# Side-chain changes in a minibinder against an ABM domain-containing protein

The binder covers a mostly helical surface of an ABM domain-containing protein from Actinomycetota. This surface combines a hydrophobic patch of leucine, valine and tyrosine with basic side chains and a loop aspartate.

Target sequence: MSVMVILRFRGGADFGGRLQPAVDVLAAKPGFEGADVVQNLDEPDLWALVMRWKDVGSYRRALGGYESKVVVVPLLSEAVDEASAYDFPERVGENIPRAGG

Starting design, an 83-residue minibinder: SELRRYYDRAKADFDAGDQKALRRSLRALFRFLKKNGFKFLVWAFRTLFFKDARGEGGDKPIDRDEADIFLDWVKSVVEALEQ

Computed backbone of the complex, before any changes:
Amino acid sequence: MSVMVILRFRGGADFGGRLQPAVDVLAAKPGFEGADVVQNLDEPDLWALVMRWKDVGSYRRALGGYESKVVVVPLLSEAVDEASAYDFPERVGENIPRAGG
Amino acid sequence: SELRRYYDRAKADFDAGDQKALRRSLRALFRFLKKNGFKFLVWAFRTLFFKDARGEGGDKPIDRDEADIFLDWVKSVVEALEQ
């Protein structure tokens, strides 16, 4: 079951292109399932990177290593300061036993 | 540098395997990063530990792979500032 990672950015008309090197690096990492770089229809300076990952751990591990440190993390750290990992509500802990396991 | 001192404390706690001490030293490091405008490292901390921000990991051990990744990022910044 995949998770969704949504990062929003403020940037000019060339900003979407700036994200491509980071997407290329992440696309080679285990657990990557896809990415879309999209632009807000009403605010053209507002961009989003929408990703799907096998699980949140895969996304976090993908941020490790030299290539991610140099290429990915500097770009993604420009995102609006907000929580970015999302899952369907039924998987956010309501239907899965936790204690004792 | 002052960042070096925070890094050294957290790294020592990590190497010792002392989960309680590591949680404290990472929190102190995070507060220092926020106060001093290290936006990149603040983002990295939140990104790597955001399951704890959801309240589900409050008493859970810090994941050593995630801590190792974060401390490597801090080390790189320390080294850049000192050169």
């Amino acid at each position: 079951m995949s998770v969704m990672v949504i990062l929003r950015f403020r940037g000019g008309a060339d900003f979407g292109g700036r994200l491509q090197p980071a997407v290329d690096v992440l696309a080679a990492k285990p657990g990557f399932e896809g990415a879309d770089v999209v632009q807000n229809l009403d605010e053209p300076d507002l961009w989003a990177l929408v990703m799907r990952w096998k699980d949140v751990g895969s996304y976090r591990r993908a941020l490790g290593g030299y290539e991610s440190k140099v290429v990915v993390v500097p770009l993604l750290s420009e995102a609006v300061d907000e929580a970015s990992a999302y899952d369907f509500p039924e998987r956010v802990g309501e239907n899965i036993p936790r204690a004792g396991g | 540098s002052e960042l070096r001192r925070y890094y050294d404390r957290a790294k020592a706690d990590f190497d010792a395997g002392d989960q309680k001490a590591l949680r404290r030293s990472l929190r102190a490091l995070f507060r220092f990063l926020k106060k001093n405008g290290f936006k990149f490292l603040v983002w990295a901390f939140r990104t790597l530990f955001f399951k704890d921000a959801r309240g589900e990991g409050g008493d859970k051990p810090i994941d050593r792979d995630e801590a190792d990744i974060f401390l490597d990022w801090v080390k790189s910044v320390v080294e850049a500032l000192e050169q």

All structures and binding outcomes here are computed predictions, not experimental measurements.

In the starting design, binder helix 3 lays Phe40, Trp43 and Thr47 across the patch formed by target Tyr59, Leu63, Val73 and Leu76, while its Arg46 pairs with target Asp81. On binder helix 5, Ile69 rests on target Gly64, Trp73 joins the hydrophobic contact, and Glu66 and Asp72 form salt bridges with target Arg60 and Lys69, respectively. Each design is compared with its parent, the best design up to that point, and all changes are in the binder.

## Lys51Leu

Carrying Lys51Leu, the modelled complex appears about as stable as the parent. Leucine on helix 4 leans against target Arg60 as lysine does, although the binder shifts and its Trp73 loses contact with target Lys69. The charge at position 51 seems to matter little, and the starting design remains the parent.

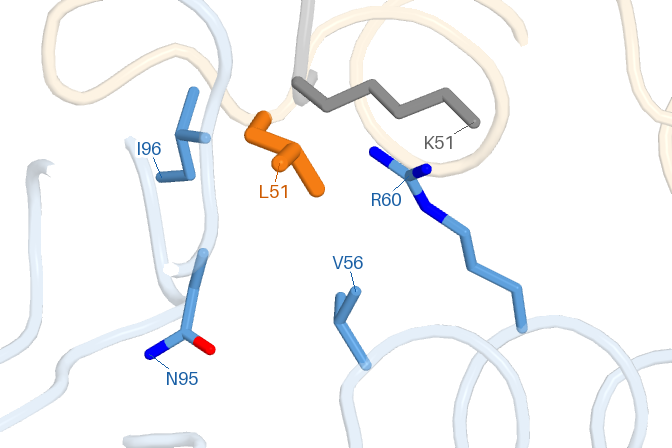
Lys51Leu near target Val56 and Arg60, with the old side chain in gray, the new one in orange and target residues in blue. The close-ups each come from a single predicted structure, whose polar contacts are dashed; the text follows the consensus of the predictions, so the two can differ.

## Glu66Tyr/Trp73Tyr

The verdict on Glu66Tyr/Trp73Tyr is greatly improved predicted binding, and this design becomes the parent. As the binder shifts, its Tyr66 stays against target Arg60 without glutamate's salt bridge. Its Tyr73 keeps the contacts with target Lys69 and Val73, and hydrogen-bonds to the backbone of target Leu63, a residue that tryptophan only packs against. Either this bond or an aromatic ring beside arginine could explain the gain.

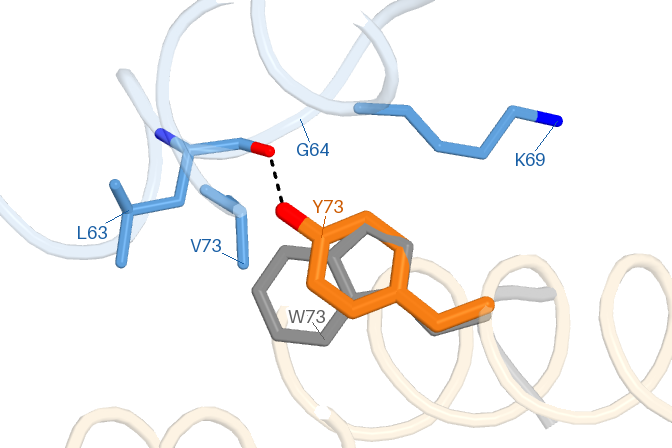
Trp73Tyr among target Leu63, Gly64, Lys69 and Val73.

## Leu48Asp

Once Leu48Asp is introduced, the binder is predicted to become much weaker. Leu48 on binder helix 3 lies against target Arg60 and hydrogen-bonds to it through the backbone. Aspartate only grazes that arginine, and the binder docks differently. Nonpolar packing seems worth more here than a complementary charge.

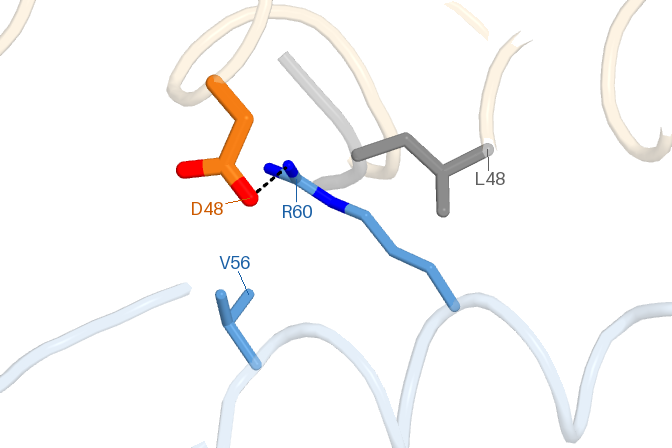
Leu48Asp beside target Val56 and Arg60, with the parent superimposed on the new binding position.

## Ser1Asn/Tyr66Asp

The Ser1Asn/Tyr66Asp variant is expected to bind the target less tightly than the parent. Binder position 1 makes no lasting contact in either form, while Asp66 trades tyrosine's packing against target Arg60 for a salt bridge. Loss of the ring is the likelier cause, although the changes are not separated.

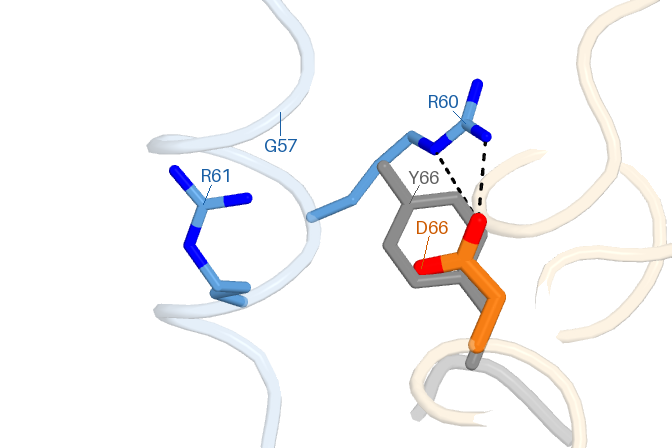
Tyr66Asp with target Gly57, Arg60 and Arg61.

## Ile69His/Asp72Gln

The Ile69His/Asp72Gln variant's predicted engagement with the target fades sharply. In the parent, Ile69 sits against target Arg61 and Gly64, and Asp72 pairs with target Lys69. The variant cannot be placed reliably, so its contacts are unknown. Losing either the aliphatic side chain or the negative charge could be responsible.

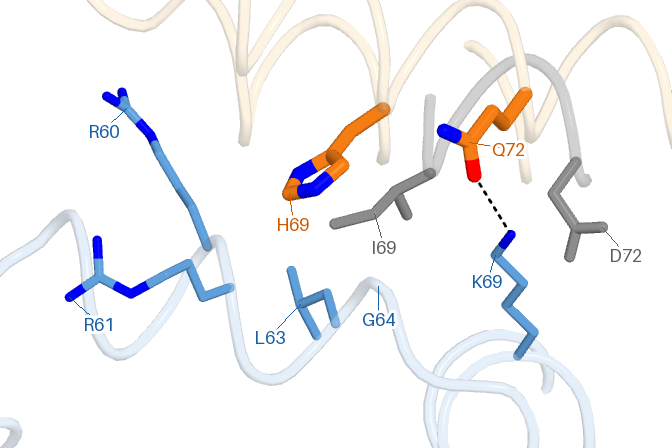
Ile69His/Asp72Gln with target Arg61, Gly64 and Lys69.

## Asp72Glu

Carrying Asp72Glu, the computed complex appears less stable than the parent. The charge is conserved, yet the binder shifts and the salt bridge to target Lys69 disappears, leaving glutamate without a regular partner. The pairing probably depends on aspartate's shorter reach.

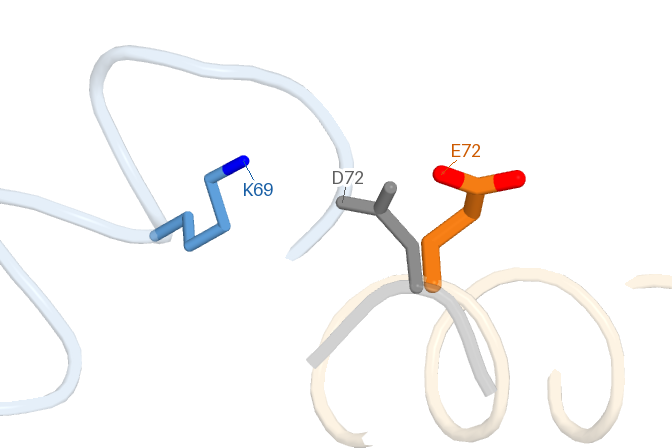
Asp72Glu and target Lys69.

## Leu48Phe

The verdict on Leu48Phe is reduced predicted binding. Phenylalanine touches target Arg60 and also reaches target Leu63, but the backbone hydrogen bond to the arginine is lost, as is binder Thr47's contact with that leucine. The larger ring seems to gain its contact at a neighbour's expense.

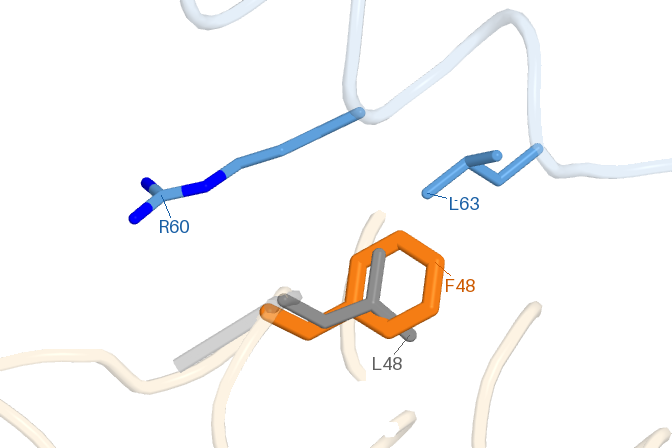
Leu48Phe beside target Arg60 and Leu63.

## Phe49Trp/Ile69Val

Once Phe49Trp/Ile69Val is introduced, the binder is expected to become far weaker. Its loop residue 49 only brushes target Arg60 with either ring. Valine, one carbon smaller than isoleucine, keeps the contact with target Gly64 but loses that with target Arg61. This may contribute, but the pair does not show which change is costly.

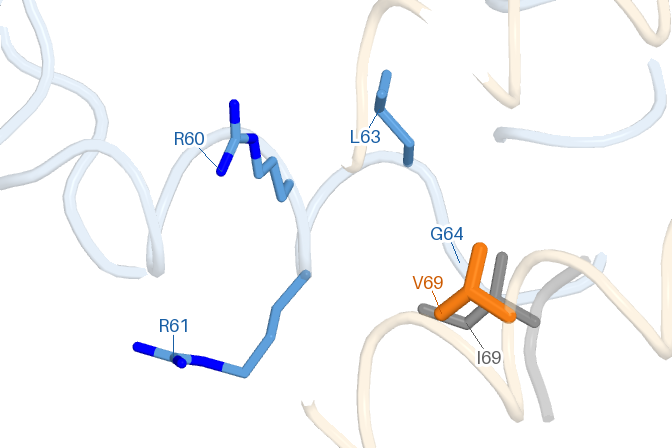
Ile69Val with target Arg60, Arg61, Leu63 and Gly64.

## Asp65Leu/Ile69Trp

The Asp65Leu/Ile69Trp variant is predicted to bind far less tightly than the parent, and no dependable arrangement of the complex emerges. In the parent, Asp65 on helix 5 only skims target Arg61, whereas Ile69 fits against both that arginine and target Gly64. Glycine lets a helix approach closely, so tryptophan may be too bulky, though an effect of Asp65Leu cannot be excluded.

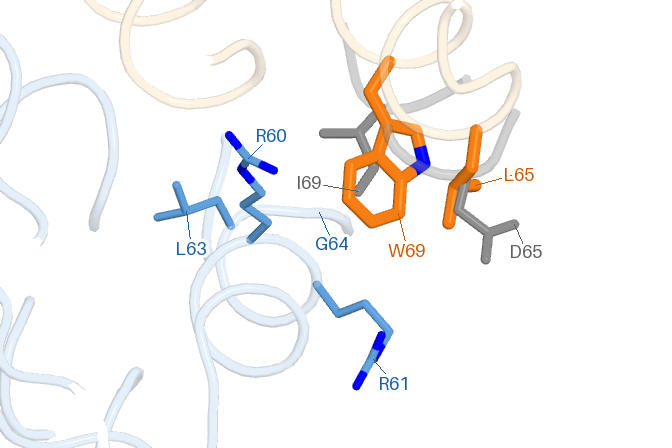
Asp65Leu/Ile69Trp with target Arg60, Arg61, Leu63 and Gly64.

## Trp43Leu/Ile69Asp

The Trp43Leu/Ile69Asp variant's computed engagement with the target falls steeply, and its placement is uncertain. The parent's Trp43 spans target Leu63, Val73, Leu76 and Ser77, an area leucine is unlikely to cover. Aspartate meanwhile puts a charge at binder position 69, a packing site. Either change could account for the loss.

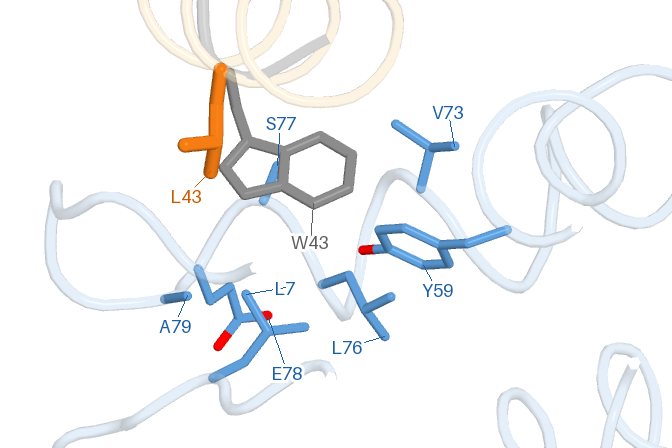
Trp43Leu near target Tyr59, Val73, Leu76 and Ser77, with the variant superimposed on the parent.

## Ile69Glu

Carrying Ile69Glu, the modelled complex appears far less stable than the parent. Isoleucine's fit against target Arg61 and Gly64 gives way to an unresolved binding geometry. This single change shows that position 69 is sensitive in its own right, plausibly because burying a carboxylate costs more than the nearby arginines repay.

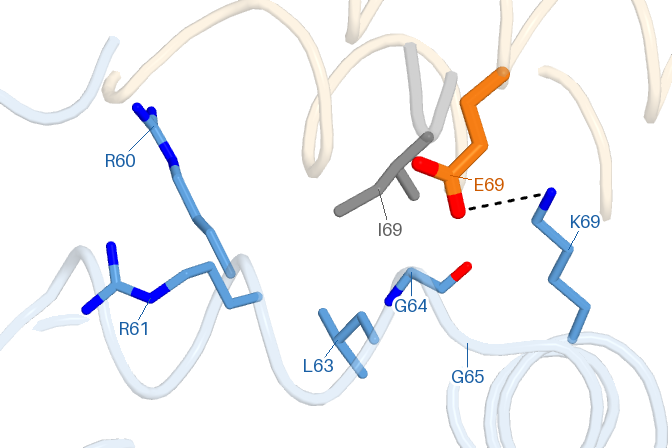
Ile69Glu among target Arg60, Arg61, Gly64 and Lys69.

## Ser76Glu

The verdict on Ser76Glu is greatly reduced predicted binding. Ser76 on binder helix 5 touches target Lys69 and hydrogen-bonds to it. Glutamate keeps the contact and forms a salt bridge, so the contacts alone do not explain the loss. The accompanying shift of the binder may mean that the longer side chain fits poorly.

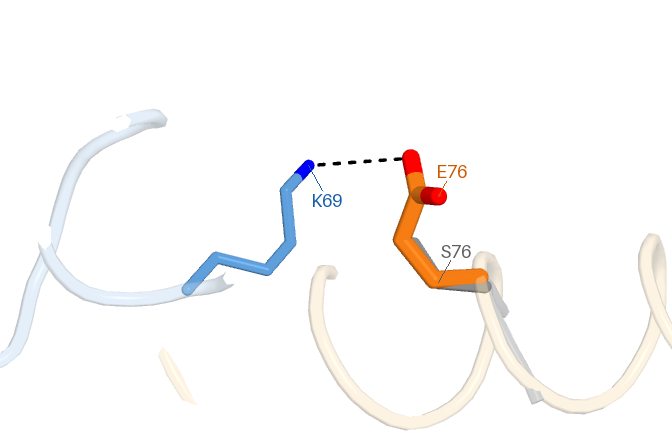
Ser76Glu and target Lys69.

## Phe49Trp

Once Phe49Trp is introduced alone, the binder is predicted to become much weaker, with no well-defined position on the target. Phenylalanine's marginal contact with target Arg60 does not explain this, and the larger ring may instead disturb the binder's own loop. This change could suffice for the Phe49Trp/Ile69Val result, leaving the effect of valine unknown.

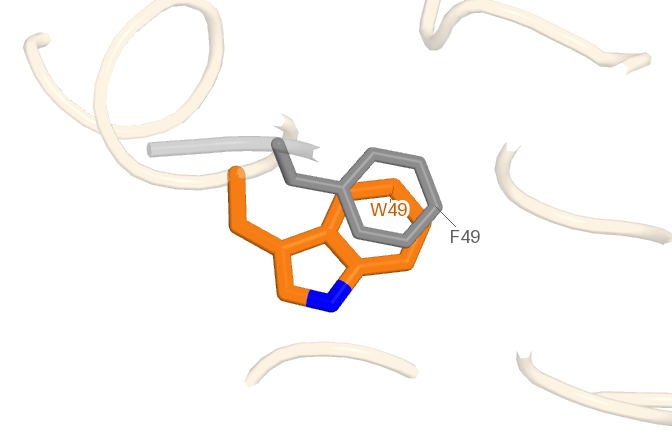
Phe49Trp, with the variant superimposed on the parent and no target residue near enough to draw.

## Arg46Tyr

The Arg46Tyr variant is expected to bind less tightly than the parent. Arginine's salt bridge to target Asp81 is lost, and tyrosine finds no consistent contact in its place. A neutral ring apparently cannot stand in for a positive charge opposite this loop aspartate.

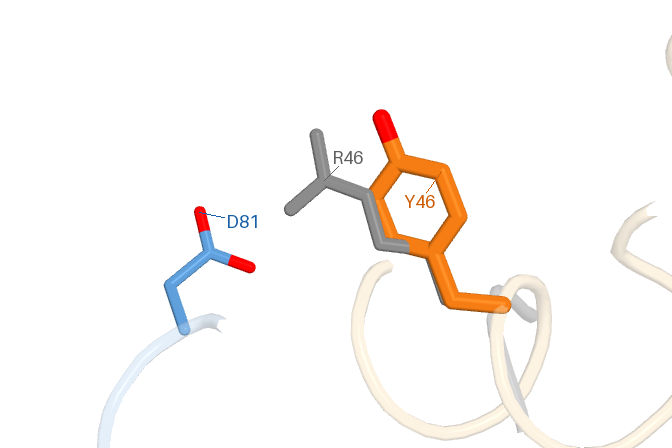
Arg46Tyr and target Asp81.

## Trp43Phe/Arg46Gln

The Trp43Phe/Arg46Gln variant's predicted engagement with the target fades greatly, and its contacts cannot be assigned. Phenylalanine offers less surface than tryptophan to the patch around target Val73 and Leu76, and glutamine cannot form the salt bridge with target Asp81. Both helix 3 changes may contribute, in unknown proportion.

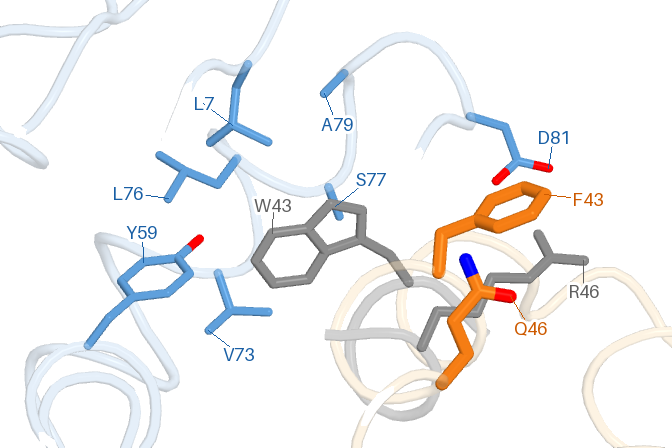
Trp43Phe/Arg46Gln near target Val73, Leu76, Ser77 and Asp81, with the variant superimposed on the parent.

## Asp65Tyr/Asp72Gln

Carrying Asp65Tyr/Asp72Gln, the computed complex appears far less stable than the parent and has no reliable geometry. Binder helix 5 loses two negative charges, one just within reach of target Arg61 and one paired with target Lys69. The result fits a role for that salt bridge, as Asp72Glu suggests, but Asp72Gln is not tested alone.

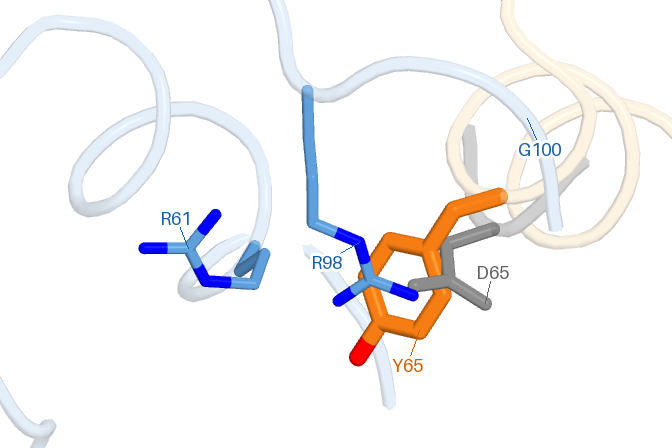
Asp65Tyr with target Arg61, Arg98 and Gly100.

## Lys51Tyr/Tyr66Thr

The verdict on Lys51Tyr/Tyr66Thr is reduced predicted binding. Binder position 51 swaps a glancing contact with target Pro97 for one with target Arg60, and Thr66 does not keep tyrosine's hold on that arginine. As the binder shifts, its Leu48 meets target Leu63, but its Trp43 and Thr47 leave that residue and its Phe40 leaves target Pro74. The ring at position 66 again looks useful, although a second change clouds the comparison.

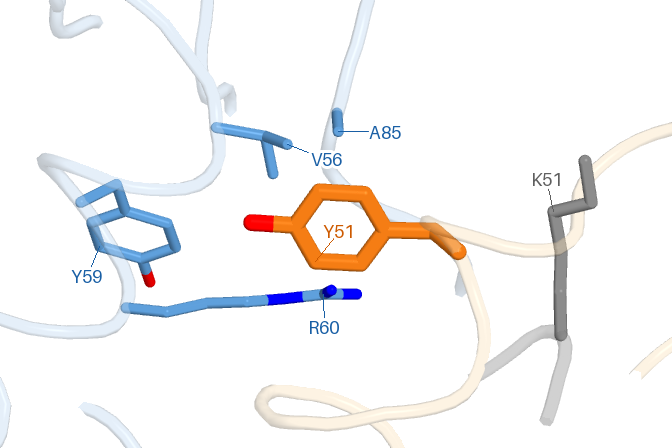
Lys51Tyr near target Val56, Tyr59 and Arg60, with the parent superimposed on the new binding position.

## Phe50Pro

Once Phe50Pro is introduced, the binder is predicted to bind much more tightly, and this design replaces Glu66Tyr/Trp73Tyr as the parent while keeping both tyrosines. Phenylalanine makes only faint contact with target Arg60 and Ala83, whereas proline nestles against the arginine. The binder shifts, and its Leu48 gives up the backbone hydrogen bond to that residue. Proline suits the start of a helix, as here in helix 4, so it may steady the backbone as well as improve packing.

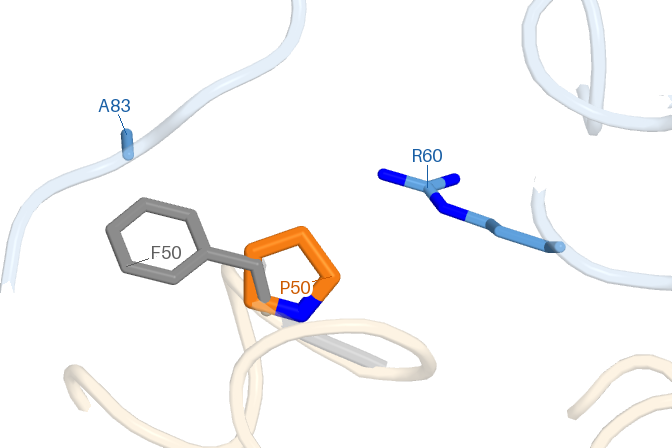
Phe50Pro with target Arg60 and Ala83.

## Phe40Val

The Phe40Val variant is expected to bind more tightly than the parent, and the change is kept. On binder helix 3, the parent's phenylalanine rests on target Pro74, while valine meets target Val73 and Ser77. The compact side chain seems to fit better beside binder Trp43, which touches the same two residues.

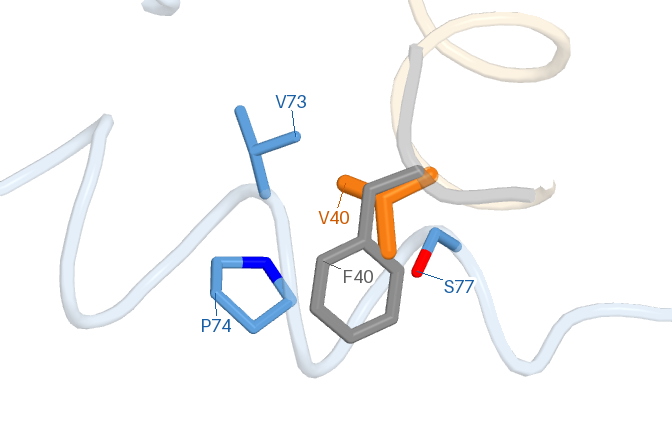
Phe40Val with target Val73, Pro74 and Ser77.

## Phe40Val/Phe50Pro/Glu66Tyr/Trp73Tyr

The best design overall carries these four changes. It is predicted to bind far better than the starting design, and its interface is modelled with confidence.

Final sequence: SELRRYYDRAKADFDAGDQKALRRSLRALFRFLKKNGFKVLVWAFRTLFPKDARGEGGDKPIDRDYADIFLDYVKSVVEALEQ

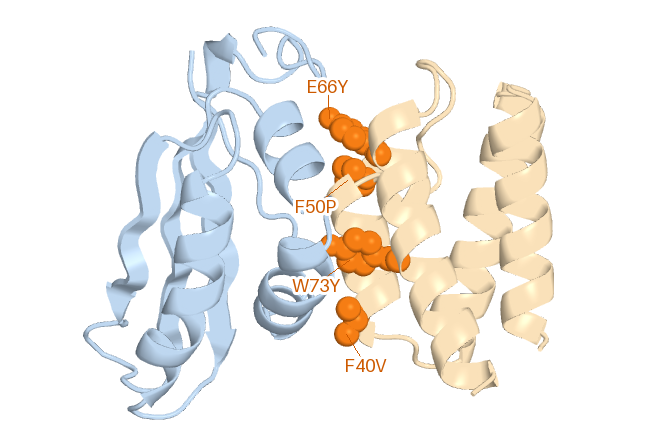
The final complex, with the target in pale blue, the binder in pale orange and side chains that differ from the start as orange spheres.

## What the predictions favor

On binder helix 3, the predictions favor compact Val40 and broad Trp43, alongside Thr47, over the target's hydrophobic patch, with positive Arg46 opposite target Asp81. The case for tryptophan rests on its contacts and on paired changes only.

Around target Arg60, they favor packing from binder Leu48, Pro50 and probably Tyr66 over acidic partners. On helix 5, they favor aliphatic Ile69 against target Arg61 and Gly64, and short, polar Asp72 and Ser76 facing target Lys69. Binder Tyr73 supplies a ring and a hydrogen bond to the backbone of target Leu63, though its separate benefit is untested.

Binder position 51 tolerates leucine in the starting design. The predictions disfavor acids at 48 and 69, greater bulk at 48 and 49, glutamate at 72 and 76, and loss of the charge at 46. Although much of this surface is basic, close fit appears to serve a binder better than added negative charge.